Engineer: The target is the phosphopantetheine attachment site from Prochlorococcus sp. MIT 1306.

Target sequence: MEVPLSSNQQTSNIDGLSIGYNDFRSWLLKYVDDVWGLPDGFDMDNGDICFEEIGLDSLEAHMMASLIEDDFNITFDPGILLEHSTLNKLASHFTK

Starting minibinder sequence: NIEEKIKKKIKYLIISFIILYQILKQIKKNKKDNKEVIDILFILAEELKEEAKILLKIIEKNGADEKFKRKAKRIIYAFKSLLKKIKKLQ

This is the structural model for those sequences.
Amino acid sequence: MEVPLSSNQQTSNIDGLSIGYNDFRSWLLKYVDDVWGLPDGFDMDNGDICFEEIGLDSLEAHMMASLIEDDFNITFDPGILLEHSTLNKLASHFTK
Amino acid sequence: NIEEKIKKKIKYLIISFIILYQILKQIKKNKKDNKEVIDILFILAEELKEEAKILLKIIEKNGADEKFKRKAKRIIYAFKSLLKKIKKLQ
Repeated sequence: MEVPLSSNQQTSNIDGLSIGYNDFRSWLLKYVDDVWGLPDGFDMDNGDICFEEIGLDSLEAHMMASLIEDDFNITFDPGILLEHSTLNKLASHFTK
Repeated sequence: NIEEKIKKKIKYLIISFIILYQILKQIKKNKKDNKEVIDILFILAEELKEEAKILLKIIEKNGADEKFKRKAKRIIYAFKSLLKKIKKLQ
């Protein structure tokens, strides 16, 4: 059974995402790489990023949240980063 | 102190983006069309995008830390994304 990769949005309209964990995590990794750069030798398959350790401040967290809300058409409270403080935890939260 | 000026401008631009984004969210929740406010948002977002492009040039001209260059590029991207959303409402 093949899942279409196209085009218009899937019909999922809840706070969860229709895409899988690996796809959403890849988006987050690209965002972090574009803004901070990933460490040399970073494990792209299983590595994690602690947002506090890379210095994500509250203003950048709000901007990131807005971009995620916009790109994925979901509701994102920036305060959620206090409980899901790493990239992998955040991706798990939104894909379950 | 050029790095402090860059940091202040980055902060200003990010705060401005957040404010405009929140206003756009409220307009989307309100089903009544507010065309005048939508047109004003477009003008403001366009001007702020241009300010971010100017900031990028200042960062490049002064050889400032690469992290500032990446932040300016991300801010430009954010305003381009916001403008696309506003244009859909016009």

Analyst: Every structure and every effect on binding here is computed rather than measured, reflecting how a prediction model judges the interface.

Engineer: Binder I14 rests against target L59 and M63. What does I14->A do?

Analyst: The calculation disfavors it relative to the start, and the binder is no longer placed reliably. Alanine is probably too short to cover those hydrophobic side chains.

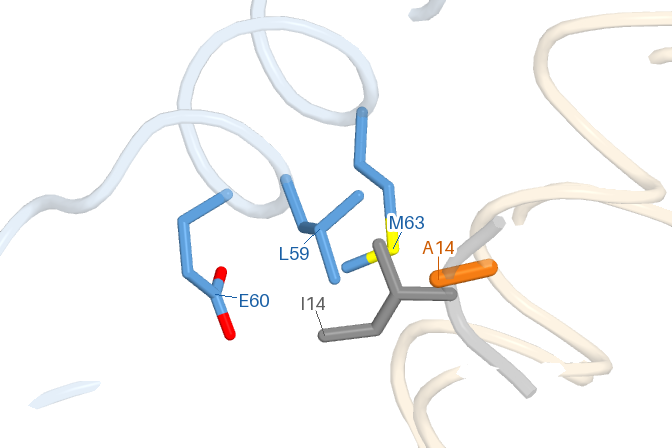
Binder I14->A near target L59, E60 and M63, with the old side chain gray, the new one orange and target residues blue. In every panel, a dashed line is a polar contact in that particular model; a bond that most other predictions lack is treated as absent in the text.

Engineer: What about I18->W, where the binder's isoleucine touches target H62?

Analyst: That swap is disfavored too. No dependable bound arrangement emerges, so crowding by the large indole ring is only a guess.

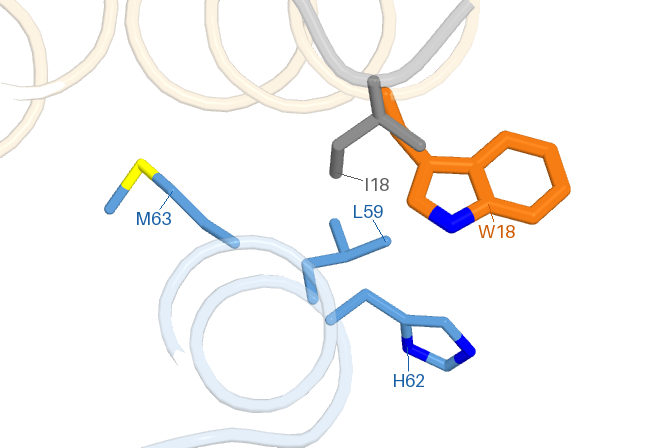
Binder I18->W beside target L59, H62 and M63.

Engineer: Back at binder I14, against target L59 and M63, how does I14->F fare?

Analyst: It is disfavored, leaving the start as the running best. The binder's placement becomes uncertain. Phenylalanine is hydrophobic too, so shape probably matters here.

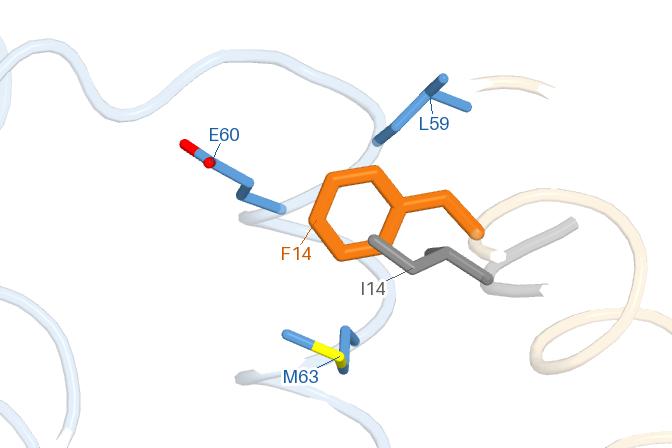
Binder I14->F beside target L59, E60 and M63.

Engineer: Binder Y21 lies against target S66 and hydrogen-bonds to E69. What happens with Y21->H?

Analyst: The calculation favors it, making this the running best. Histidine keeps the contact with target S66 and hydrogen-bonds to D70 instead. A smaller polar ring may fit this acidic stretch more comfortably.

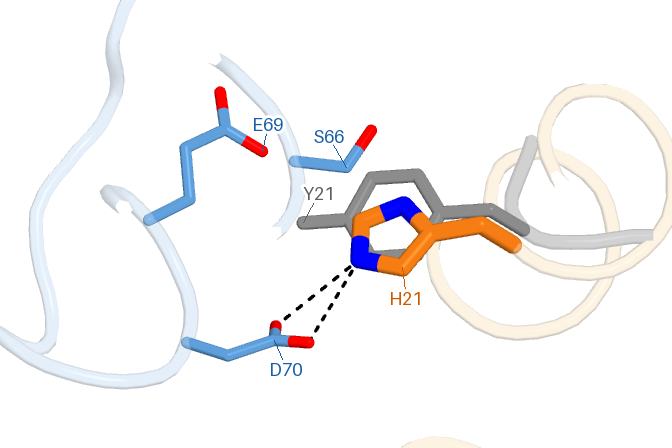
Binder Y21->H with target S66, E69 and D70.

Engineer: Binder A78 touches target L67. And A78->M?

Analyst: It is strongly disfavored, with no trustworthy placement of the binder. The helices may approach too closely there to accommodate a long side chain.

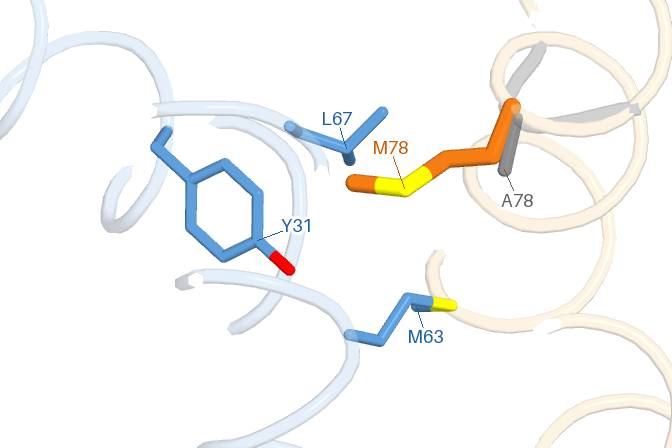
Binder A78->M, laid onto the earlier design's pose, near target Y31, M63 and L67.

Engineer: Take K8->A, I14->M and S81->K together. Binder K8 has no lasting target contact, I14 meets target L59 and M63, and S81 grazes target D70.

Analyst: This design is favored, and all three swaps join the running best. Binder A8 makes no steady contact, M14 spans target L59, E60 and M63, and K81 touches target D70 and forms a salt bridge with D71. Target M63 gains binder I18 but loses I75, and binder R70 loses a hydrogen bond to the backbone of target D33. Methionine's flexible reach and the added charge pair may both help, though neither is isolated.

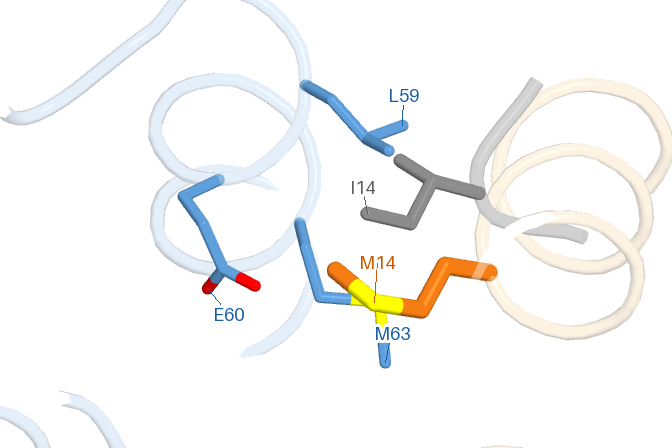
Binder I14->M with target L59, E60 and M63.

Engineer: Binder R70 now leans on target D34. What comes of R70->Y?

Analyst: The calculation disfavors the swap. Tyrosine still touches target D34, so the likely cost is losing a positive charge beside acidic residues.

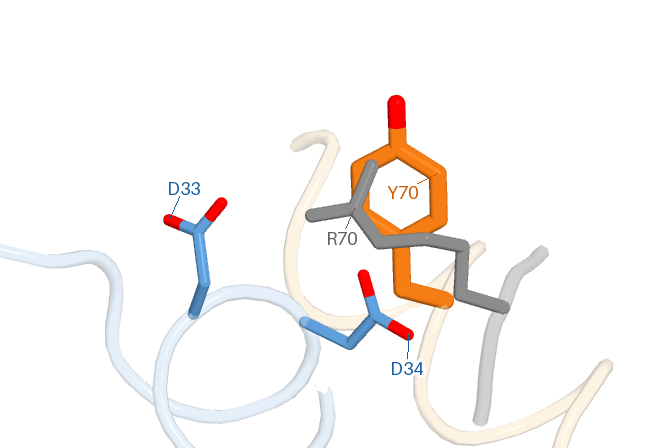
Binder R70->Y next to target D33 and D34.

Engineer: How about F17->Y, R70->N and A78->L? Binder F17 contacts target M63 and S66, R70 contacts target D34, and A78 just brushes target M63 and L67.

Analyst: Together they are heavily disfavored. Binder Y17 keeps only target M63, N70 touches target D34 and hydrogen-bonds to its backbone, and L78 presses on target M63 and L67. Binder K67 gains target V35 and W36, but H21 loses target S66 and D70, and K85 no longer rests on that aspartate. Bulk at position 78 may tilt the binder, which would fit A78->M, but the blame cannot be separated.

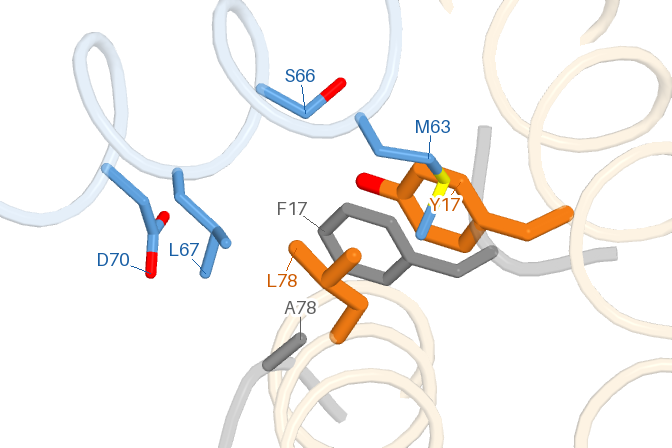
Binder F17->Y and A78->L among target M63, S66, L67 and D70.

Engineer: Binder K67 only skims target V35. What does K67->E give?

Analyst: A design the calculation disfavors. Glutamate makes the same faint contact, so contacts don't explain it. A negative charge may simply be unwelcome near this acidic target.

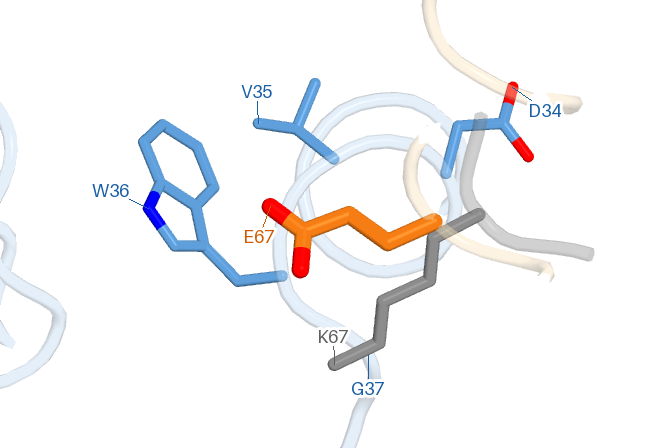
Binder K67->E near target D34, V35, W36 and G37.

Engineer: Consider I15->T, F17->R and Y77->K. Binder I15 touches target L59, F17 touches target M63 and S66, and Y77 lies against target D71 and hydrogen-bonds to it.

Analyst: The calculation favors the combination, which becomes the running best. Binder T15 hardly reaches target L59, R17 keeps target M63 and adds a salt bridge to D70, and K77 sits near the like-charged target K30. Binder H21 gains a hydrogen bond to target E69, and R74 shifts its packing from target Y31 to M63. R17 plausibly serves both a hydrophobic and an acidic neighbor, but no single swap can be credited.

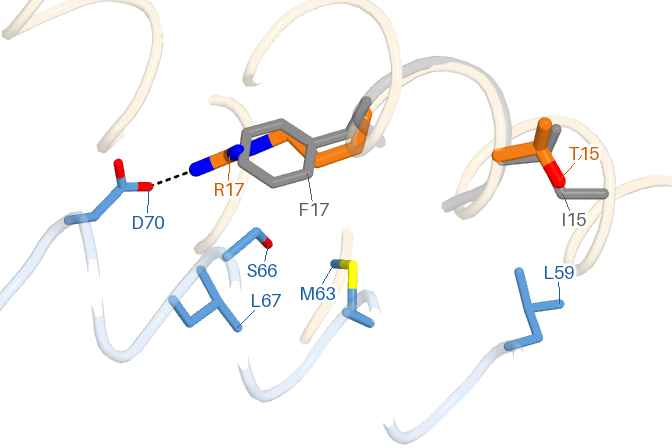
Binder F17->R and I15->T with target L59, M63, S66, L67 and D70.

Engineer: And M14->V, K71->Y and K77->L? Binder M14 covers target L59, E60 and M63, K71 has a salt bridge with target E60, and K77 is near target K30.

Analyst: That set is disfavored by a wide margin. Binder V14 loses target E60, Y71 touches target V35 and replaces the salt bridge with a hydrogen bond, and L77 has no steady partner. Binder R74 moves from target M63 back to Y31. Shorter reach and the lost charge pair probably outweigh any relief from repulsion.

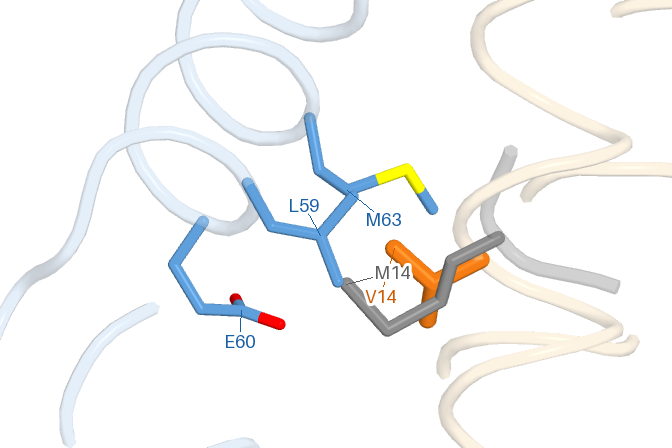
Binder M14->V beside target L59, E60 and M63.

Engineer: Binder I18 sits against target H62 and M63. What about I18->V alone?

Analyst: It comes out disfavored. Valine keeps both partners, yet binder K71 loses its salt bridge to target E60, R70 leaves target D34, and R74 trades target M63 for Y31. The smaller side chain may subtly change how the binder seats.

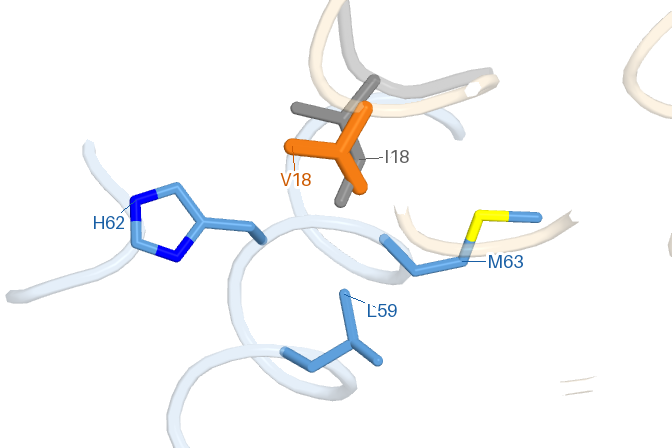
Binder I18->V with target L59, H62 and M63.

Engineer: What does M14->R do to the binder methionine spanning target L59, E60 and M63?

Analyst: The calculation strongly disfavors it and finds no reliable bound arrangement. Despite target E60 nearby, burying a charge between L59 and M63 is probably costly.

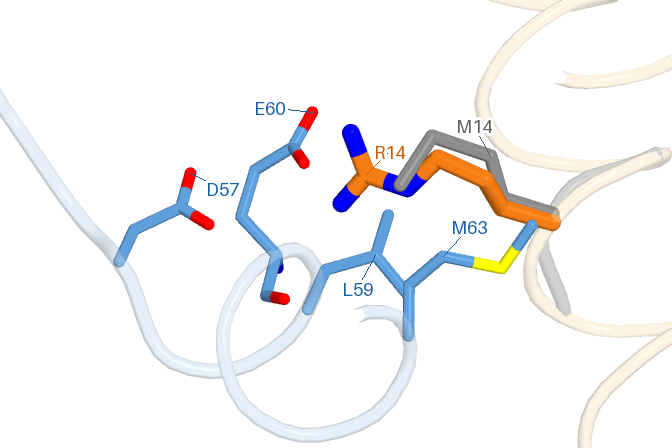
Binder M14->R, laid onto the earlier design's pose, near target D57, L59, E60 and M63.

Engineer: And M14->F, starting from those same contacts?

Analyst: Also strongly disfavored. Phenylalanine still meets target L59, E60 and M63, while binder R70 loses target D34 and R74 moves from target M63 to Y31. As with I14->F, a rigid ring seems to fit less well than an aliphatic chain.

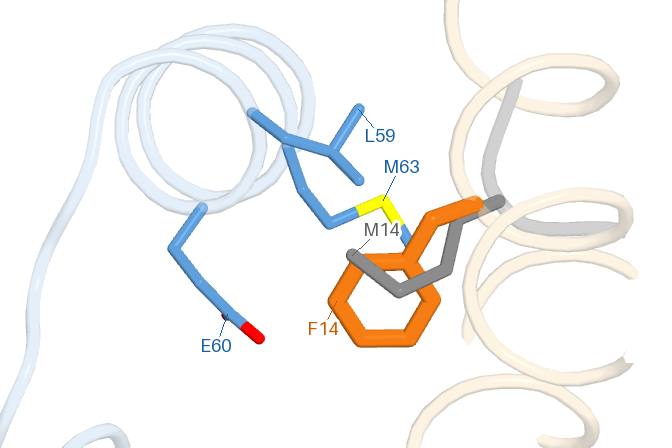
Binder M14->F against target L59, E60 and M63.

Engineer: Binder R74 hydrogen-bonds to target Y31, touches V35 and M63, and forms a salt bridge with E60. How does R74->V fare?

Analyst: It is favored by the calculation and enters the running best. Valine nestles against target D34 and V35. Binder R70 exchanges its contact with target D34 for a hydrogen bond to the D33 backbone, and binder A78 settles onto target L67. A compact side chain may let the helix seat more closely, making up for the lost polar contacts.

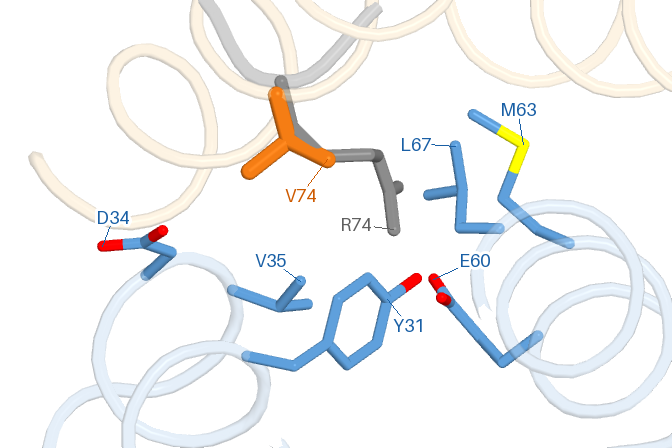
Binder R74->V among target Y31, D34, V35, E60, M63 and L67.

Engineer: With binder I18 still on target H62 and M63, what follows from I18->Y?

Analyst: The calculation disfavors it. Tyrosine retains target H62 but loses M63. With tryptophan and valine also disfavored, this site appears to prefer isoleucine's size and shape.

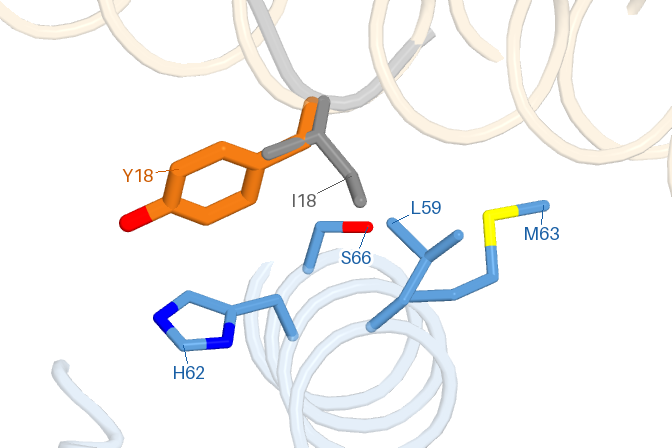
Binder I18->Y near target L59, H62, M63 and S66.

Engineer: Suppose K11->L, I18->V and I75->H come together. Binder K11 lies on target L59, I18 on target H62 and M63, and I75 grazes that methionine.

Analyst: The design is sharply disfavored. Binder L11 scarcely reaches target L59 and V18 keeps only target H62, although H75 meets target M63. Binder R17 gains a hydrogen bond to target S66, and K85 a salt bridge to target D70. Thinner hydrophobic coverage may outweigh those gains, but each swap's share is unclear.

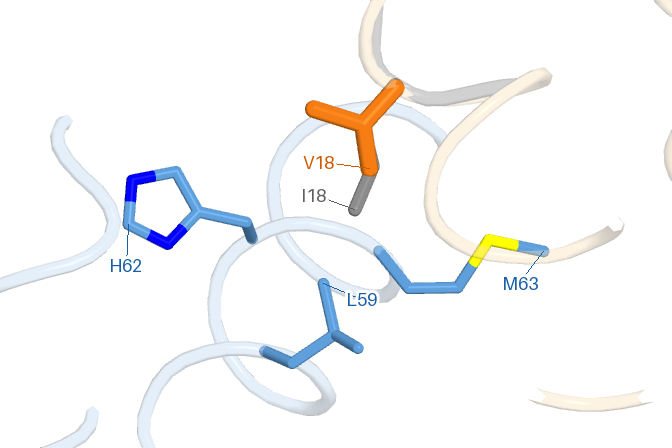
Binder I18->V beside target L59, H62 and M63.

Engineer: What about H21->D, R70->Y and K85->A? Binder H21 touches target S66 and hydrogen-bonds to E69 and D70. Binder R70 bonds to the backbone of target D33 and lies on V35 and W36, while binder K85 touches target D70.

Analyst: The calculation disfavors this one heavily. Binder D21 faces the like charges of target E69 and D70, Y70 touches only target D34, and A85 has no stable contact. Binder A78 also loses target L67. Repulsion and the loss of positive charges are likely contributors.

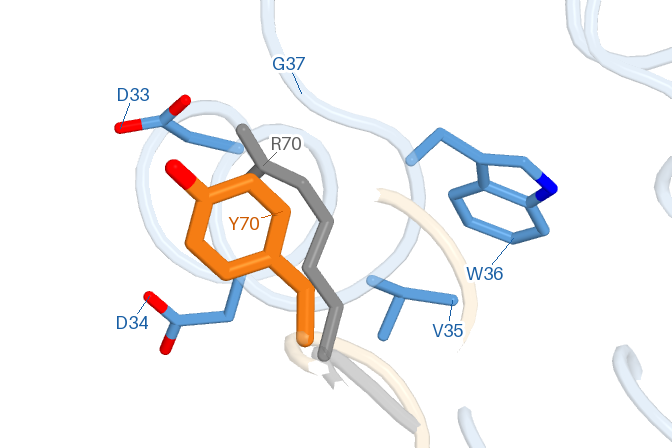
Binder R70->Y near target D33, D34, V35, W36 and G37.

Engineer: Which design is best overall?

Analyst: The one carrying K8->A, I14->M, I15->T, F17->R, Y21->H, R74->V, Y77->K and S81->K. It is strongly favored over the start, and its interface is predicted with confidence.

Its sequence is: NIEEKIKAKIKYLMTSRIILHQILKQIKKNKKDNKEVIDILFILAEELKEEAKILLKIIEKNGADEKFKRKAKVIIKAFKKLLKKIKKLQ

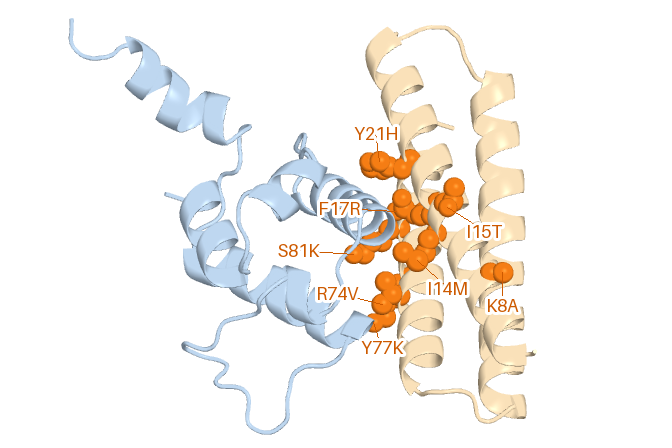
The whole final complex, with the target pale blue, the binder pale orange and side chains that differ from the start as orange spheres.

Engineer: So what does this target want from a binder?

Analyst: The predictions favor closely fitted aliphatic side chains over target L59, H62 and M63, supplied by M14 and I18 on the binder's first helix, with K11 alongside. On its third helix they favor small residues, V74 against target D34 and V35, and A78 against target L67.

Around that core, they favor positive charges and hydrogen-bond donors. Binder R17, H21, K25, K81 and K85 face target E69, D70 and D71, binder K71 pairs with target E60, and binder R70 reaches the backbone of target D33. Among the retained swaps, only H21 and V74 are supported individually.

The predictions argue against aromatic rings or shortened side chains at binder positions 14 and 18, arginine at 14, bulk at 78, tyrosine at 70, and new acidic residues facing this already acidic surface.